Mutating an antibody against bovine NFATC1

The surface covered by this antibody Fv is a patch of beta strands and adjoining loops on bovine NFATC1 (nuclear factor of activated T-cells, cytoplasmic 1). It mixes charged and polar side chains with nonpolar ones such as proline, leucine and alanine.

The target sequence: PSLPALDWQLPSHSGPYELRIEVQPKSHHRAHYETEGSRGAVKASAGGHPSVQLHGYVESEPLTLQLFIGTADDRLLRPHAFYQVHRITGKTVSTASHEAVVCSTKVLEIPLLPENNMRATIDCAGILKLRNSDIELRKGETDIGRKNTRVRLVFRVHIPQPNGRTLSLQVASNPIECSQRSA

The starting antibody: VH: QVQLQESGPGLVKPSETLSLTCTVSGGSISSYYVHWVRQAPGKGLEWLGVIYYSGSTDYNTPFTSRLTISVDTSKNQFSLKLSSVTAADTAVYYCARGYRYDWSGYFDYWGQGTLVTVSS VL: EIVLTQSPDFQSVTPKEKVTITCRASQSIGSSIHWYQQKPDQSPKLLIKYASQSFSGIPSRFSGSGSGTDFTLTINSLEAEDAATYYCHQSSSLPRTFGQGTKLEIK

A model of the two together, with the target as the first chain:
Amino acid sequence: PSLPALDWQLPSHSGPYELRIEVQPKSHHRAHYETEGSRGAVKASAGGHPSVQLHGYVESEPLTLQLFIGTADDRLLRPHAFYQVHRITGKTVSTASHEAVVCSTKVLEIPLLPENNMRATIDCAGILKLRNSDIELRKGETDIGRKNTRVRLVFRVHIPQPNGRTLSLQVASNPIECSQRSA
Amino acid sequence: QVQLQESGPGLVKPSETLSLTCTVSGGSISSYYVHWVRQAPGKGLEWLGVIYYSGSTDYNTPFTSRLTISVDTSKNQFSLKLSSVTAADTAVYYCARGYRYDWSGYFDYWGQGTLVTVSS
Amino acid sequence: EIVLTQSPDFQSVTPKEKVTITCRASQSIGSSIHWYQQKPDQSPKLLIKYASQSFSGIPSRFSGSGSGTDFTLTINSLEAEDAATYYCHQSSSLPRTFGQGTKLEIK
């Protein structure tokens, strides 16, 4: 049994469980190219950082929260062709994370810990803009990256079930405009 | 309950390849990584390597040229092959479950272990 | 590679006594240390994860503490069934490493 592809539509609630974004990101975040310095982690409107919580989980084992950059303007939620998540490290980042690649999409892996009520602060995630020459388009996608500048943070969790199957949940943030702009 | 069970020949001749299988039952292998650890008689625990669900691996430095860890997801089985064995490779071999990502680095379930003796 | 050095290697202890086992890492590993109990002819069993977090079902007499390079496993009021070898394990970096073990015997 494999995990759902990143373009599968998944619910945010199933049975006793709900994956919820408790603190939404700001509506704007200036992304950076790989050749530039990082623009830092995505922030929340009132200061601080977004947060995500899995409700209804009563087991003692940690789970992994996945984060990738998804579309904001497509009819279906899918990995964004022009933006990727970027791992932020340093003295101001308290949340552990790892980067992985799933079918050409960078995915940031973040712990959900029972001792933190399955809640994670997302202070470890920035947004990288891909150059047009580096983009791998999927079947049916168009090369309009300069105009396709809105994204969503997409979070997933995979919850092992007693029967050996895995229950997968997904929630997407409010849209984030990534084009360069003044505050 | 998640259970891990090692299996394979208990006796291997010097210079040959040690081959073991770890079968996982009672759970999905998509949520965790399988590590291999061995313990020579009367000695401590030695980490050999890990295989991720994707099939990627990391090996302990002394074993990089001789060790192959693989997975067959259709059978919920992980395999270990250690080539060119010597008496120093005599040990109890364990597979152990680590959670999918590095920060969950403890091993919560271990197989029972299987003794492999390298002898002529 | 991170070397973990346990102390003592061996200890003979009386039931109901408090036992302290230490583990020192050759470089800082934060709280990425885990403790296992291994009884003769058995697989290791997880006791404490992330320096101080008790694993599910583990008796409360087992506790852990420390951060950085110095870590301690404590058994308060030792019971006869606690005779075993104890290992620390770091998960801060690859390769994963274990301490050399501390064998406890009951007297």

All structures and binding effects here were computed, and none was measured. Antibody residues are marked VH or VL and numbered sequentially along each chain. A script chose the mutations, building each candidate on the current lead, initially the starting antibody.

The first candidate carried VH V50->W/VL R96->Y, in CDR-H2 and CDR-L3. The starting antibody had no reliable placement on the target, so neither original residue had known contacts. Modeling suggested that affinity remained just as poor. The two aromatic rings did not settle the pose and were set aside.

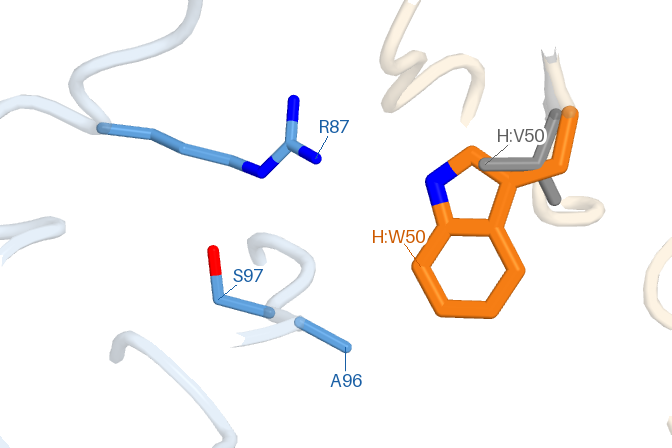
VH V50->W near target R87, A96 and S97, with the old binder overlaid on the new pose, the old side chain gray, the new one orange and target residues blue. In every panel, a dashed line is a polar contact in that particular model; only those that persist from model to model count as bonds in the text.

Next, VH S104->T/VL R96->Y paired the same tyrosine with an extra methyl group in CDR-H3. Carrying these, the binder was predicted to attach as weakly as before, and its position stayed uncertain.

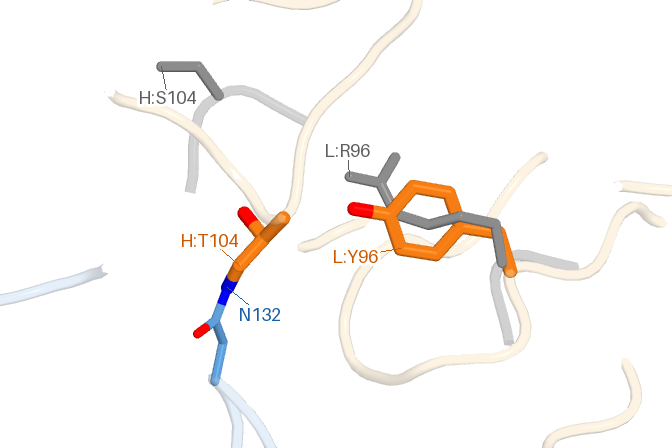
VH S104->T/VL R96->Y, overlaid near target N132.

VH S31->R/VL R96->Y added a positive charge to CDR-H1 while removing one from CDR-L3. In silico, this did not alter the poor affinity, and the current lead stood.

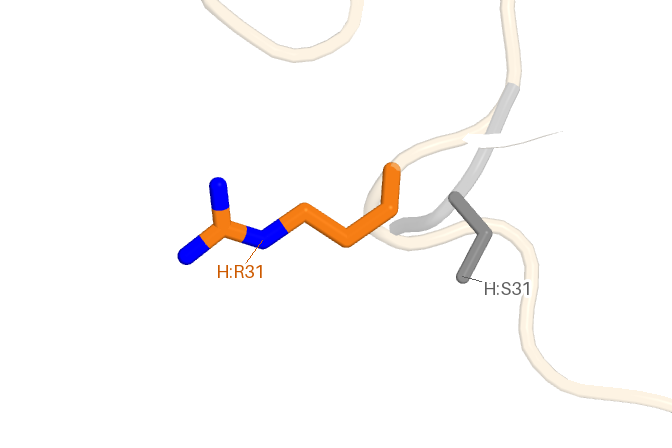
VH S31->R in overlay, with no target residue close enough to draw.

VL S91->H/VL R96->Y put two rings into CDR-L3. Modeling suggested equally weak binding, again without a dependable interface, and the pair was dropped.

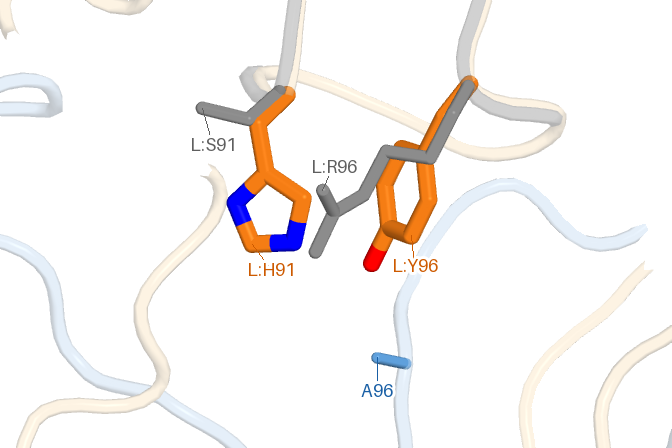
VL S91->H/VL R96->Y, overlaid near target A96.

VL Y50->R/VL R96->Y effectively exchanged a tyrosine and an arginine between CDR-L2 and CDR-L3. The binder was expected to hold on no more firmly, and its pose remained unresolved. Despite the tie, this candidate became the current lead, carrying both mutations forward.

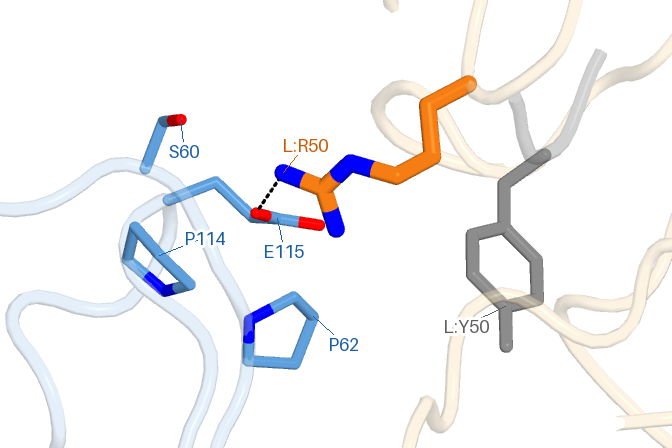
VL Y50->R with target S60, P62, P114 and E115.

VH Y33->H/VL R50->Y put a smaller ring in CDR-H1 and restored the CDR-L2 tyrosine. The outgoing residues still had no assignable partners. Computed affinity stayed equally low, and neither mutation was kept.

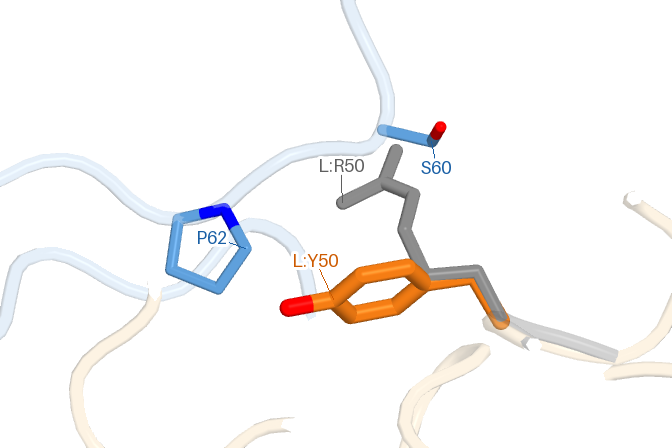
VL R50->Y, overlaid near target S60 and P62.

VH D102->P/VL R50->Y combined that reversion with a proline, which removes a charge from CDR-H3 and restricts its backbone. Modeling suggested no change in affinity, and the pose was still undefined.

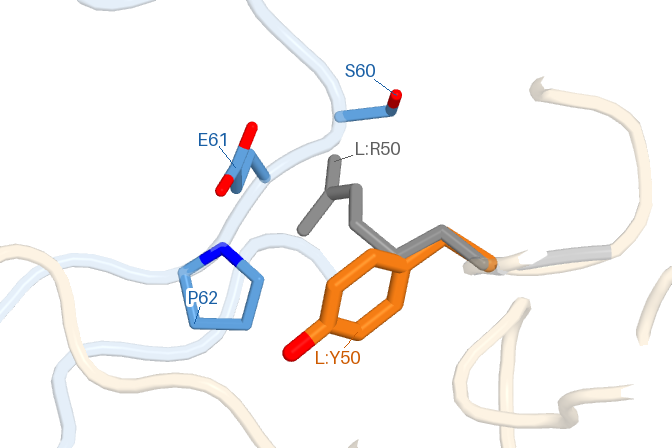
VL R50->Y, overlaid near target S60, E61 and P62.

In VH Y99->L/VL R50->Y, the reversion came with an aliphatic side chain in place of a CDR-H3 ring. The binder was predicted to attach just as loosely, so the current lead stayed.

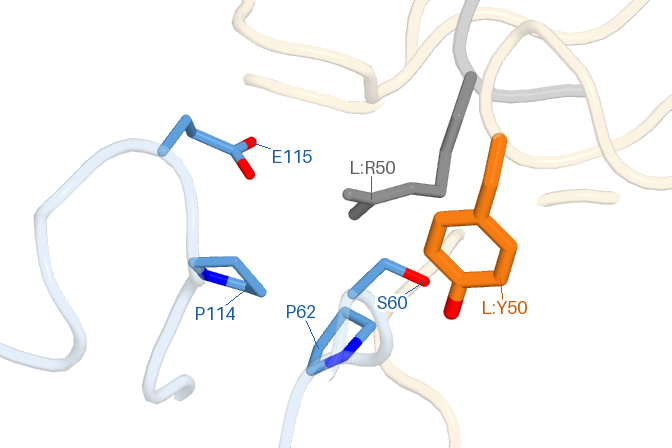
VL R50->Y with target S60, P62, P114 and E115.

VL R50->Y/VL S92->W added aromatic surface to CDR-L2 and CDR-L3. In silico, affinity was no different, and no trustworthy contacts emerged.

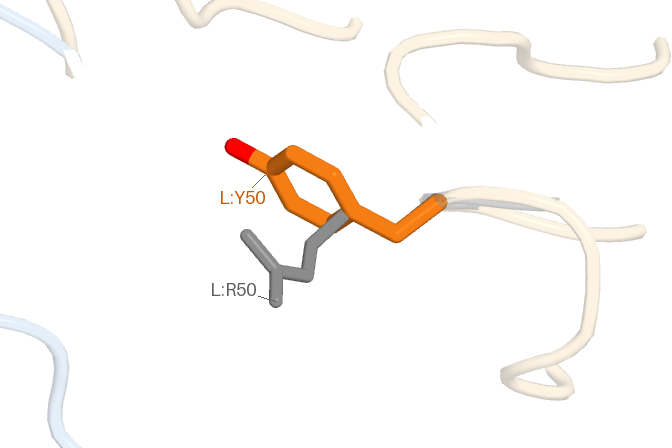
VL R50->Y in overlay, with no target residue within drawing range.

VL S32->R/VL R50->Y moved a positive charge from CDR-L2 to CDR-L1. Modeling suggested the same poor affinity, with no settled interface to explain it. The current lead kept VL R50.

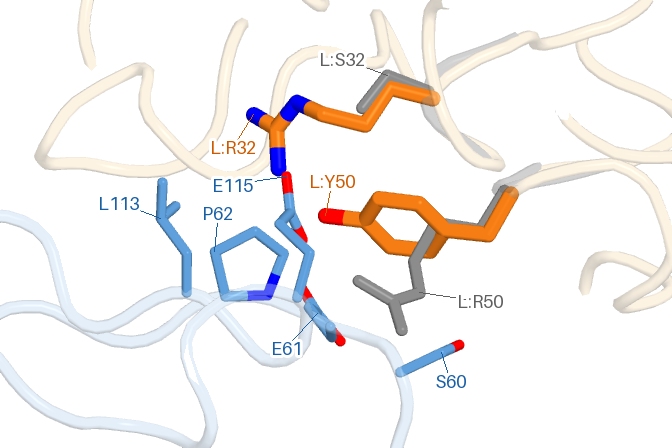
VL S32->R/VL R50->Y, overlaid near target S60, E61, P62, L113 and E115.

VH Y101->S replaced a bulky CDR-H3 ring, whose contacts were unknown, with a small polar side chain. Carrying this one mutation, the binder was predicted to attach far more firmly, and it became the current lead. A defined pose appeared, in which VL R50 lay against target P62 and E115. The serine itself only grazed target P62, so its contacts hardly explain the gain. More likely, the tyrosine had obstructed the approach or held the loop in an unsuitable shape.

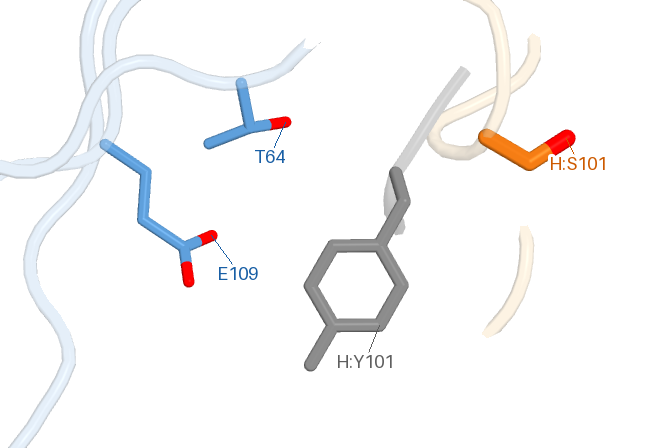
VH Y101->S with target T64 and E109.

VH S101->Y/VL G30->Y/VL R50->Y placed tyrosines in three loops. VH S101 had brushed target P62, VL G30 in CDR-L1 had skimmed target E115 and N116, and VL R50 had rested on target P62 and E115. In silico, affinity fell sharply, and the candidate was discarded. The defined pose was gone, which fits a need for a small residue at VH 101, although crowding at VL 30 or losing the arginine could also have contributed.

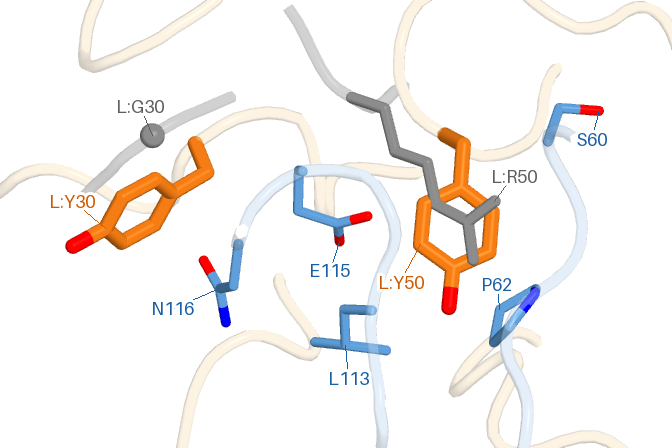
VL G30->Y/VL R50->Y with target S60, P62, L113, E115 and N116.

VH S101->Y/VH S104->Y/VL R50->Y made the same two reversions beside target P62 and enlarged VH S104, which had no consistent partner. Modeling suggested a large loss of affinity, leaving the current lead in place. The pose again became uncertain. The shared reversions are the simplest explanation, so this says little about tyrosine at VH 104.

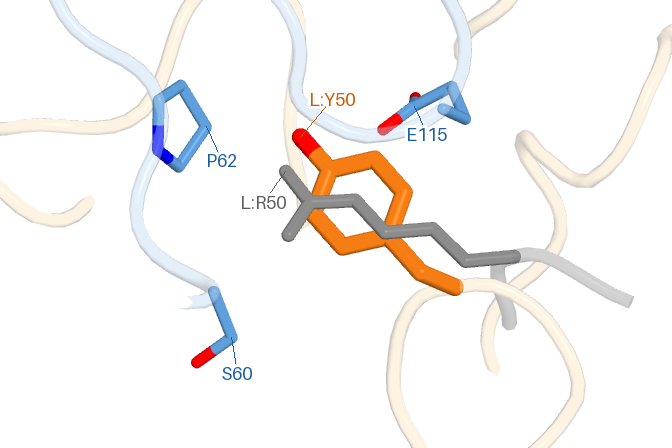
VL R50->Y with target S60, P62 and E115.

VH S56->D changed a CDR-H2 serine that sat against target R87 and H98. With the aspartate, the binder was expected to grip much more firmly, and it took over as the current lead. VH D56 kept both contacts and added a hydrogen bond to the backbone of target E99. That bond, perhaps with attraction to the positive target R87, apparently outweighed having the negative side chain of target E99 nearby. Elsewhere, VL R50 lost its contact with target P62.

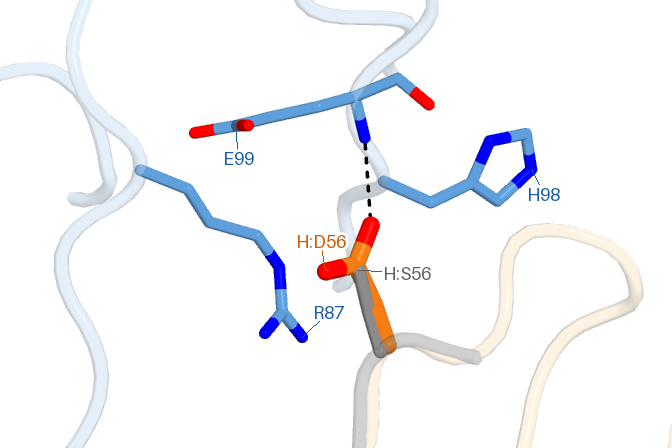
VH S56->D with target R87, H98 and E99.

VH S104->R/VL S91->Y enlarged two serines, in CDR-H3 and CDR-L3, that had made no lasting contact with the target. In silico, the pair raised affinity, and both mutations joined the current lead. VH R104 formed a salt bridge with target E115, lay along target P62 and hydrogen bonded to the backbone of target S60. VL Y91 leaned on target L113 and E115, hydrogen bonding to the latter. Meanwhile VH W103 gained contact with target A96, and VH D102 lost contact with target P62. The longer side chains probably helped by reaching a glutamate the serines could not, though neither can be credited alone.

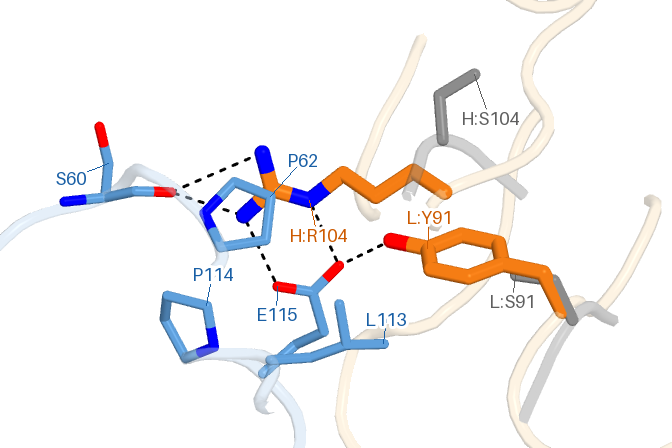
VH S104->R/VL S91->Y with target S60, P62, L113, P114 and E115.

VH R104->I/VL R50->H replaced both arginines touching target E115, the first of which also reached target S60 and P62. Modeling suggested that the binder lost much of its affinity, and the pair was rejected. No reliable pose remained. Isoleucine cannot form a salt bridge, and histidine is shorter than arginine and mostly neutral, so lost charge pairing is a plausible cause.

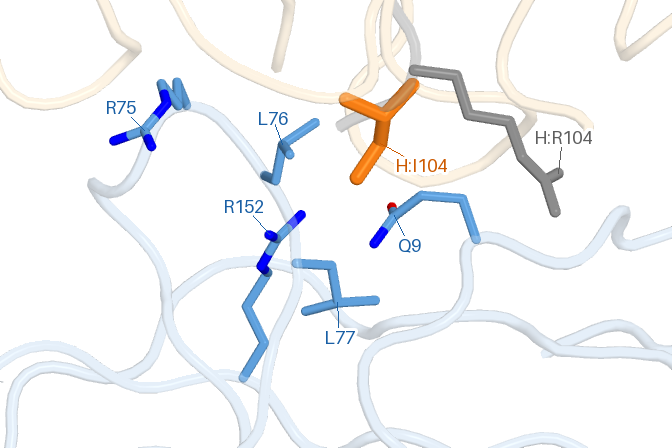
VH R104->I, overlaid near target Q9, R75, L76, L77 and R152.

VH Y52->H/VL S32->N altered a CDR-H2 tyrosine lying against target H98 and a CDR-L1 serine hydrogen bonded to target N116. Carrying both, the binder was predicted to attach far less firmly, and the current lead was retained. The candidate could not be placed with any certainty. One or both sites may need a precise fit that even these modest substitutions disturbed.

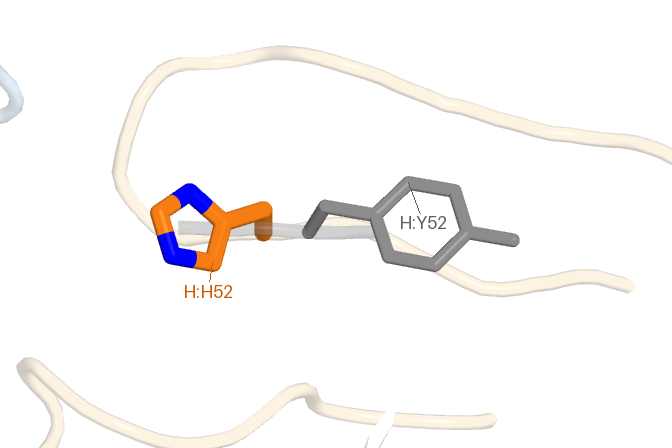
VH Y52->H in overlay, with no target residue near enough to show.

The best design overall carried VH S56->D/VH Y101->S/VH S104->R/VL Y50->R/VL S91->Y/VL R96->Y. It had a confidently modeled interface and was predicted to bind far better than the starting antibody.

Its sequence: VH: QVQLQESGPGLVKPSETLSLTCTVSGGSISSYYVHWVRQAPGKGLEWLGVIYYSGDTDYNTPFTSRLTISVDTSKNQFSLKLSSVTAADTAVYYCARGYRSDWRGYFDYWGQGTLVTVSS VL: EIVLTQSPDFQSVTPKEKVTITCRASQSIGSSIHWYQQKPDQSPKLLIKRASQSFSGIPSRFSGSGSGTDFTLTINSLEAEDAATYYCHQYSSLPYTFGQGTKLEIK

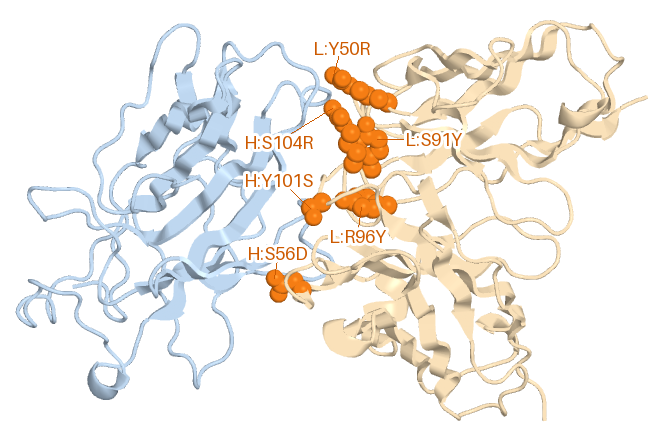
The whole final complex, with the target pale blue, the binder pale orange and side chains that differ from the start as orange spheres.

The predictions favored an aromatic center with charged partners on either side. At the center, VH W103 touched target A96 through H98 and E109 through P111, and hydrogen bonded to target T64. VH Y33, VH Y52 and VH Y53 gathered around target H98, while VL L94 made a backbone hydrogen bond with target S94. These residues were all inherited, so the case for them rests mainly on their contacts.

On one side, target R87 suited acidic partners, with VH D56 beside it and VH D58 forming a salt bridge. On the other, target E115 suited arginines at VH 104 and VL 50 and a tyrosine at VL 91, while the small VL S32 bonded to target N116. The predictions also favored a small side chain at VH 101, where serine first brought a defined pose. They argued against restoring bulk there, removing the two arginines together, or changing VH Y52 and VL S32 at once.